Side-chain replacements in a minibinder for a phage major capsid protein

The starting design was a 65-residue, three-helix minibinder, modelled lying across two helical stretches and neighbouring strands of a phage major capsid protein.

Target sequence: MASTPIATVLESTLTKSRKKLILASIKSNALMAWAFANSRVEFEDGGHEITNPLTLGRNPNITSYEYFDEQPIAQTSEFDTVTYNWARVGGSVVISDQEEDENRGAAQIFKLMKAKIDVLEESIKEKFSEYLYASGAGTDPQGLALLIPADPTTGTVGTINRANETQWRTSAYDFNSNLDSTNIEEAFDDILMDLTLKGDKPDVILTGRNLYRHYRTAVRDKIVIHLSESNSGKKMMDLGFSGVKHQNIPMLYDEDCPVNAAYFINSKYLRLHVLKHVNMKVKELVAPWTIDAHGRRIVWQGQWCLWKSFRTHAYLINA

Starting design: MDDDEFINKLKDFYEKYGGKFSDENIDEIAEAAQKFIDENDLSSSQLIVLAFVLEEMLIKYEKHH

All structures and outcomes here come from structure prediction rather than measurement, and real binding may differ.

The binder's first helix rested against the target helix bearing Phe110 and Lys114, while its second met the target's N-terminal helix around Ile6 and Thr13. Its third helix supplied most of the interface, touching both target helices and reaching Val282, His294 and Arg296 on the strands. Each variant was compared with the working design, the best found up to that point, which at first was the starting design.

1. Ile37Lys + Leu47Gln + Ala51Phe gave a predicted loss and was set aside. In the binder's second helix, Lys37 kept the isoleucine's contact with target Thr13 and hydrogen-bonded to Ser12, but left Lys16. In the third, Gln47 bonded to the backbone of target Ser17 while giving up the leucine's packing on Thr13 and Lys20. Phe51 reached beyond target Leu14 to Leu10 and Val282, and binder Ile48 lost Val282. Crowding or reduced nonpolar packing may have outweighed the new bonds.

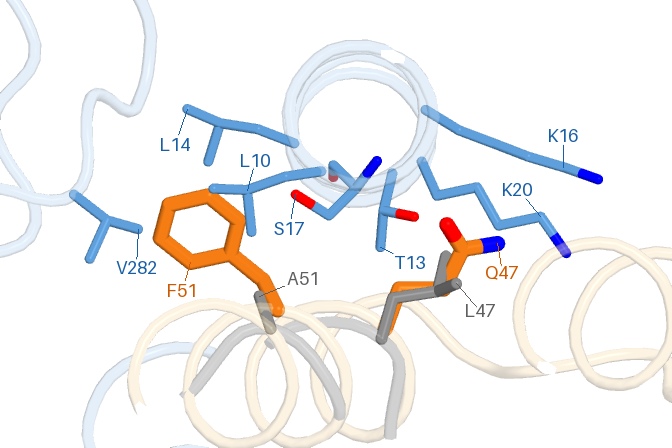
Leu47Gln and Ala51Phe near target Leu14, Ser17 and Lys20, with old side chains gray, new ones orange and target residues blue. Each close-up shows one of several predicted models, with close polar atoms joined by dashes; only those that persist from model to model count as bonds in the text.

2. Leu54Ser was expected to hurt, and the leucine stayed. From the third helix it had packed against target Val9 and Leu10, whereas serine only grazed Leu10. A small polar side chain probably left this hydrophobic patch poorly covered, and a new salt bridge from binder Glu56 to target Arg296 did not compensate.

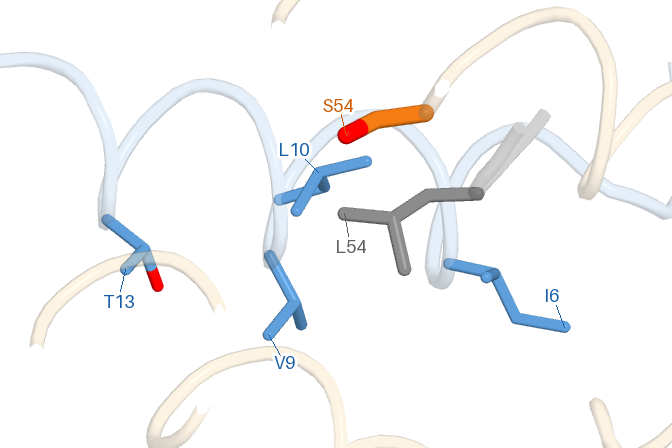
Leu54Ser beside target Val9 and Leu10.

3. Gln34Met + Leu42Arg + Phe52Tyr brought a large predicted loss and was discarded. The variant could not be placed reliably on the target. Beforehand, binder Gln34 had skimmed target Val9 and Ser12, the backbone of loop residue Leu42 had bonded to target Lys20, and Phe52 had packed on target Met113 and His294. An arginine near that lysine or a hydroxyl in that packed site could be unfavourable, but neither was tested alone.

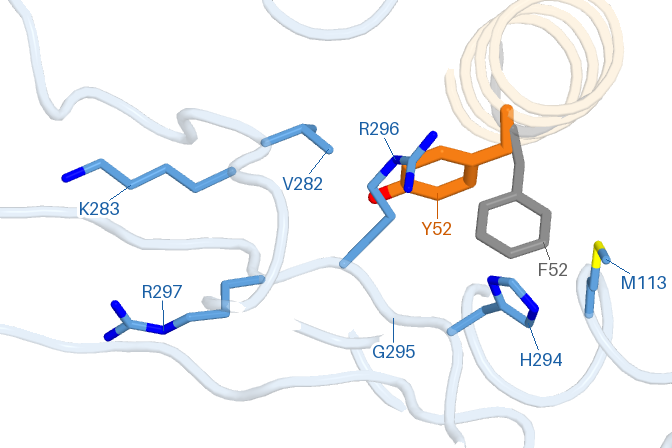
Phe52Tyr near target Met113 and His294, with the variant laid onto the earlier design's pose.

4. Ile29Leu left the prediction essentially unchanged and was not adopted. The isoleucine, in the second helix, had packed on target Ile6, and the leucine made no consistent contact. That particular contact therefore seemed dispensable.

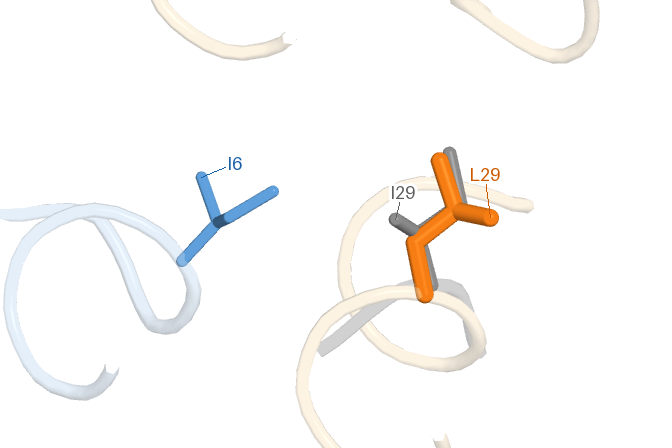
Ile29Leu beside target Ile6.

5. Tyr14Phe + Ala51Val + Val53Ile made no appreciable predicted difference, so the working design stood. In the first helix, Phe14 retained target Phe110 but lost the tyrosine's contact with Ala106. In the third, Val51 added target Thr13 to Leu14, and Ile53 added target Met113 to Phe110. Binder Val49 meanwhile lost Phe110, suggesting that these conservative replacements mostly redistributed the packing.

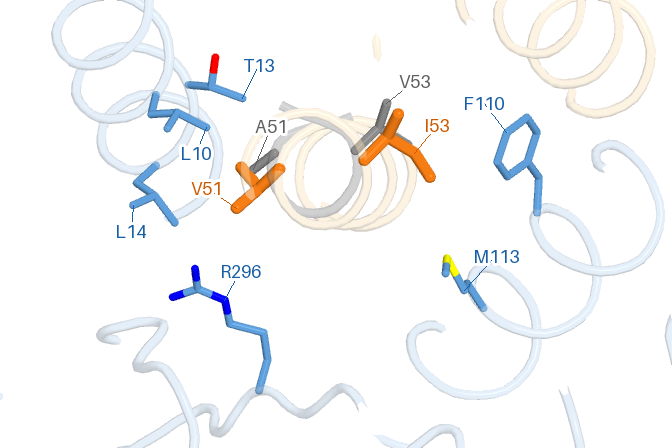
Ala51Val and Val53Ile near target Thr13, Leu14, Phe110 and Met113.

6. Leu10Met + Leu47Thr + Leu58Trp was expected neither to help nor to hurt and was not kept. Binder Met10 lay on target Phe110 as the leucine had, and Trp58 met target Ile6 instead of Ala7. Thr47 retained only Ser17 from the leucine's broad footprint on the target's N-terminal helix. Either that footprint was not essential or the other replacements offset its loss.

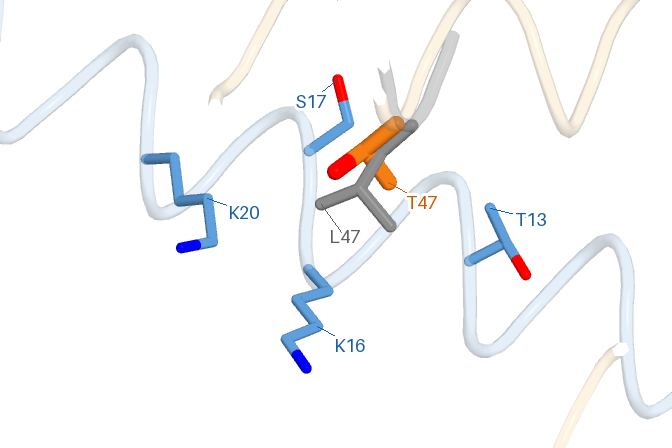
Leu47Thr facing target Thr13, Lys16, Ser17 and Lys20.

7. Gln34Phe + Ser44His + Glu55Arg was expected to hurt badly and was dropped. No dependable binding arrangement emerged. Binder Gln34 had been peripheral, but in the third helix Ser44 had hydrogen-bonded to target Glu121, and Glu55 had formed a salt bridge with target Arg296. Histidine may have been too bulky for the serine's place, although the replacements could not be judged separately.

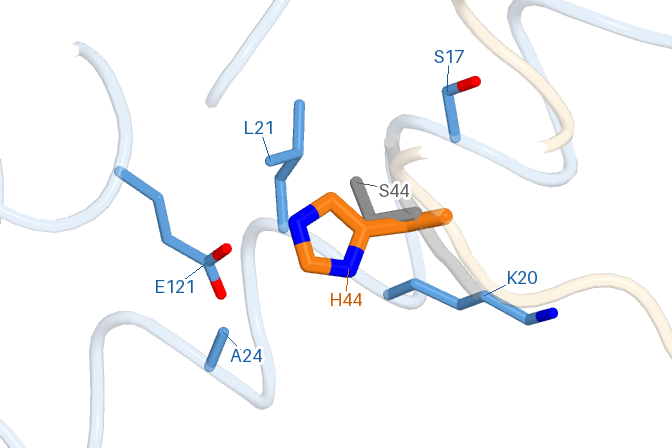
Ser44His near target Lys20, Leu21 and Glu121.

8. With Leu42Gln + Leu47Phe + Glu55Ala, the predicted loss was severe, and the working design remained. The binder's position again became uncertain. Alanine could not reproduce the glutamate's bridge to target Arg296, and phenylalanine may have fitted poorly where binder Leu47 had lain along the target helix. Binder Leu42 had bonded to target Lys20 through its backbone, so any effect of glutamine may have been indirect, through the loop's shape.

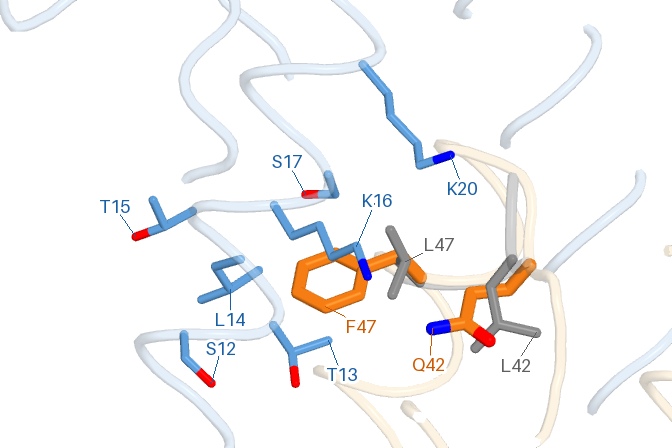
Leu47Phe and Leu42Gln near target Thr13, Lys16, Ser17 and Lys20, with the variant laid onto the earlier design's pose.

9. Leu50Thr was predicted to be about neutral and was not carried forward. The third-helix leucine had only brushed target Thr13, and threonine made no lasting contact. There was apparently little to lose by shortening this side chain.

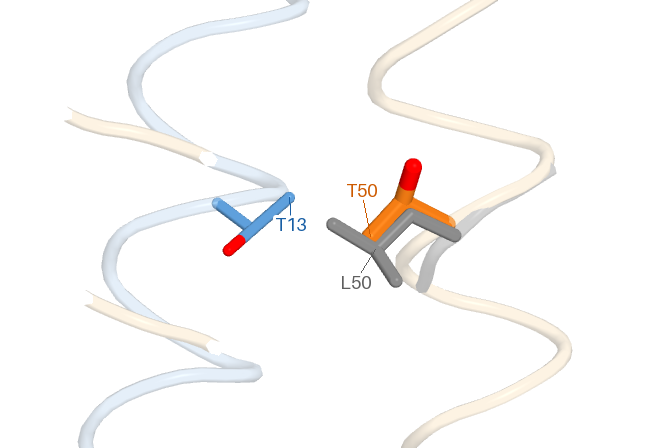
Leu50Thr beside target Thr13.

10. Ile29His produced a predicted gain and became the working design. Histidine touched target Ile6 only lightly where isoleucine had packed against it, and binder Phe52 picked up target Gly295. These contacts did not readily explain the gain. Since leucine had also lost the Ile6 contact without benefit, merely loosening it was unlikely to be the cause.

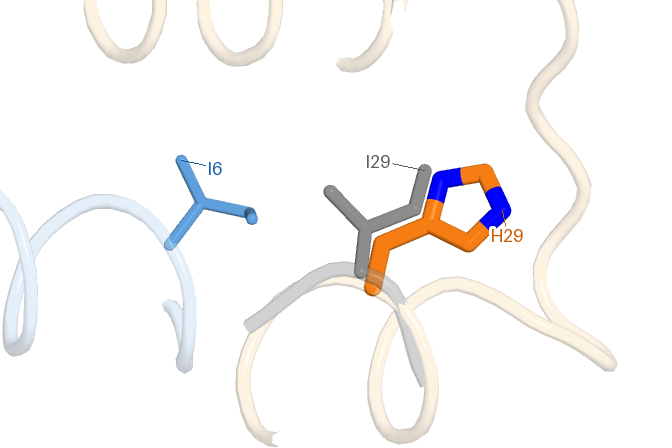
Ile29His beside target Ile6.

11. Leu10Phe came out as a predicted loss, so the binder kept its leucine. Both side chains packed on target Phe110, but the variant lost the packing of binder Ser45 on target Lys114. Methionine had been tolerated in variant 6, so a rigid ring may have suited this first-helix site less well than a flexible aliphatic chain.

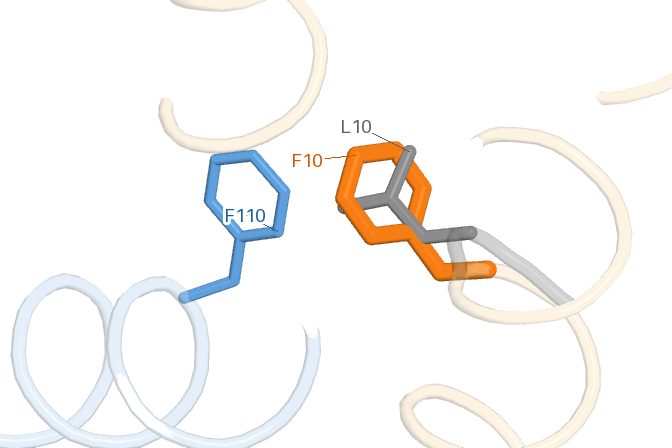
Leu10Phe against target Phe110.

12. Ser45Glu was expected to hurt and was rejected. Near the start of the third helix, the serine had hydrogen-bonded to target Lys114 and Asp118, with a backbone bond to Glu121. Glutamate lost those bonds and, while reaching a salt bridge with target Lys125, put its negative charge beside Asp118 and Glu121. Repulsion and the lost bonds probably outweighed the new bridge.

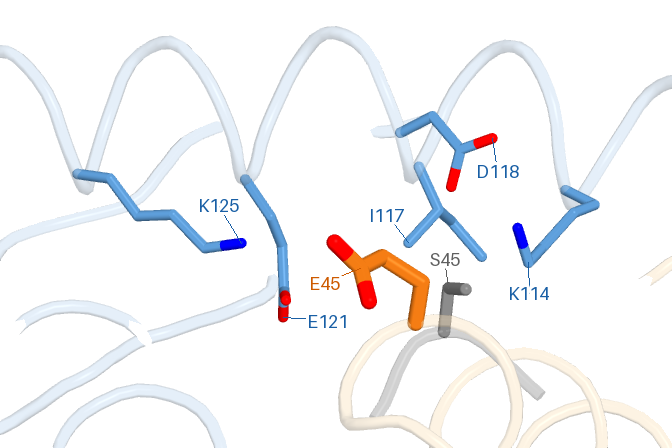
Ser45Glu among target Lys114, Asp118, Glu121 and Lys125.

13. Gln46Glu + Leu50Tyr + Glu55Lys was expected to help, and all three third-helix replacements entered the working design alongside His29. Glu46 still packed on target Lys114, and Tyr50 on target Thr13. Binder Glu55 had bridged to target Arg296 while sitting close to the like-charged Glu284; lysine instead paired with Glu284 and packed on target Leu10. Binder Asp4 also gained a bridge to target Lys111, although Ser45 lost its hold on Lys114. The charge reversal was a plausible contributor, but its share was not isolated.

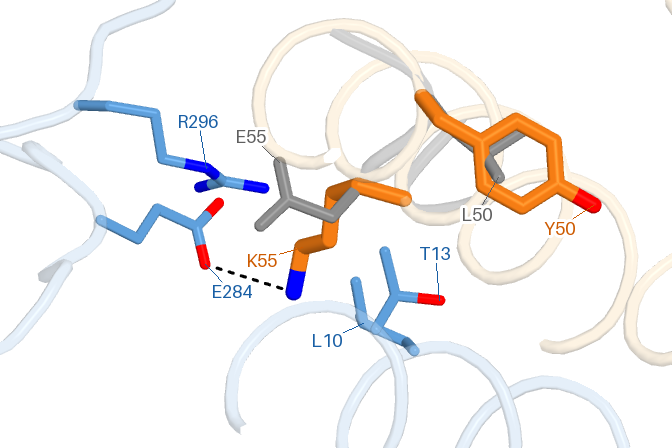
Glu55Lys and Leu50Tyr near target Leu10, Thr13, Glu284 and Arg296.

14. Lys55Arg led to a predicted loss, and lysine was retained. Arginine preserved the salt bridge to target Glu284 and the contact with target Leu10, but no longer packed against Glu284, and binder Tyr50 lost target Thr13. Positive charge alone was evidently insufficient, perhaps because the broader guanidinium group fitted less well near target Arg296.

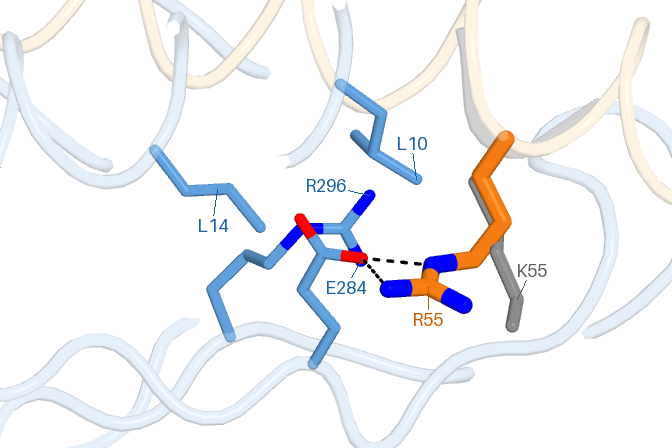
Lys55Arg near target Leu10, Glu284 and Arg296.

15. Val49Pro caused a large predicted loss and went no further. Valine had nestled against target Phe110, Met113 and Lys114, whereas proline held no stable contact. The binder shifted, with its Leu47 leaving target Lys20 and its Tyr50 leaving Thr13. Proline lacks the amide hydrogen needed for helical bonding, so it probably distorted the third helix as well as removing central packing.

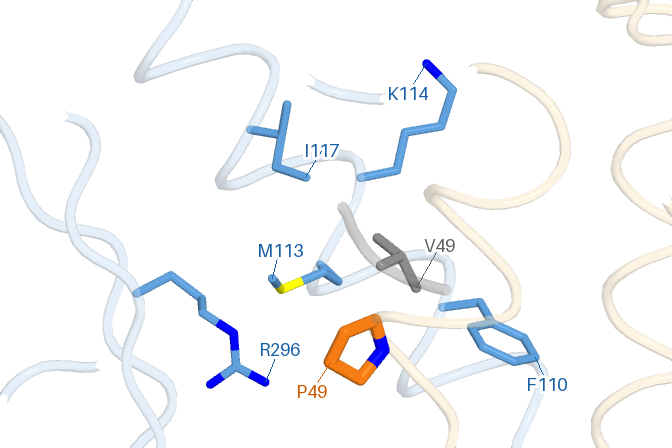
Val49Pro near target Phe110, Met113 and Lys114.

16. Leu47Met + Ala51Glu + Glu56Tyr was expected to hurt, leaving the working design as it was. Binder Met47 reproduced the leucine's contacts, and neither residue at position 56 engaged the target consistently. Glu51 bridged to target Arg296 but lay against Leu10, Thr13 and Leu14, where alanine had met only Leu14. Burying a carboxylate on that largely nonpolar surface may have been costly. Binder Val49 also lost target Phe110.

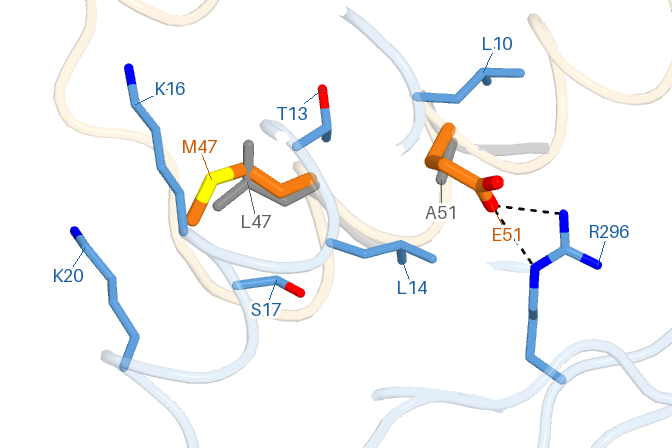
Leu47Met and Ala51Glu near target Leu10, Thr13, Leu14 and Arg296.

17. For Lys11Arg + Phe52Asn + Met57Ser the predicted loss was large, and the variant was not taken up. Binder Lys11 had grazed target Ala107 and Phe110, Phe52 had packed on target Met113 and His294, and Met57 on target Ile6. None of the new residues kept a regular contact, and binder Lys55 lost its bridge to target Glu284. Exchanging two large hydrophobic side chains for small polar ones was the likeliest cause.

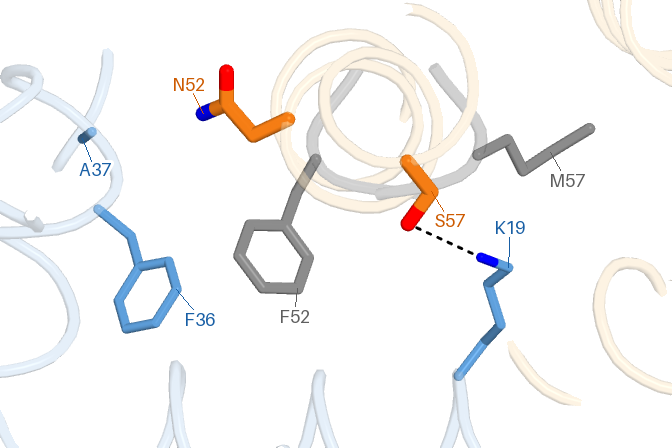
Phe52Asn and Met57Ser, with the old binder laid onto the new pose and target Lys19, Phe36 and Ala37 drawn.

The best design overall was variant 13, carrying Ile29His + Gln46Glu + Leu50Tyr + Glu55Lys. It represented a predicted gain over the start, and its interface was modelled with confidence.

Final design: MDDDEFINKLKDFYEKYGGKFSDENIDEHAEAAQKFIDENDLSSSELIVYAFVLKEMLIKYEKHH

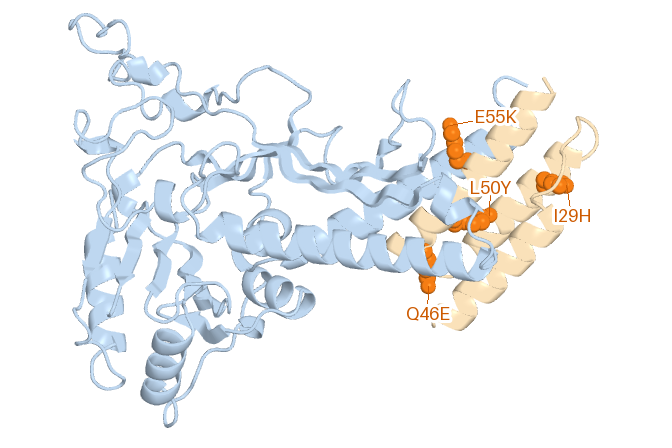
The final complex, with the target pale blue, the binder pale orange and the side chains that differ from the start as orange spheres.

Against this target, the predictions favoured an unbroken third helix with a well-fitted hydrophobic face. On the binder, that meant Val49 against target Phe110, Met113 and Lys114, Leu54 against target Val9 and Leu10, and Leu10 from the first helix against target Phe110. Grouped replacements also suggested, less firmly, keeping Phe52 on target Met113 and His294, a small nonpolar residue at binder position 51, and leucine at 47.

Around that core, the predictions favoured a small hydrogen-bonding residue at binder position 45, facing target Asp118, and lysine over arginine at 55, facing target Glu284. Glu46 and Tyr50 were supported only together with that lysine, and His29 was preferred for reasons the contacts left unclear.

The choices to avoid in the binder, on these predictions, were proline at 49, a small polar residue at 54, phenylalanine at 10 and an acid at 45. New salt bridges did not rescue variants that also gave up hydrophobic packing or placed a charge among like charges.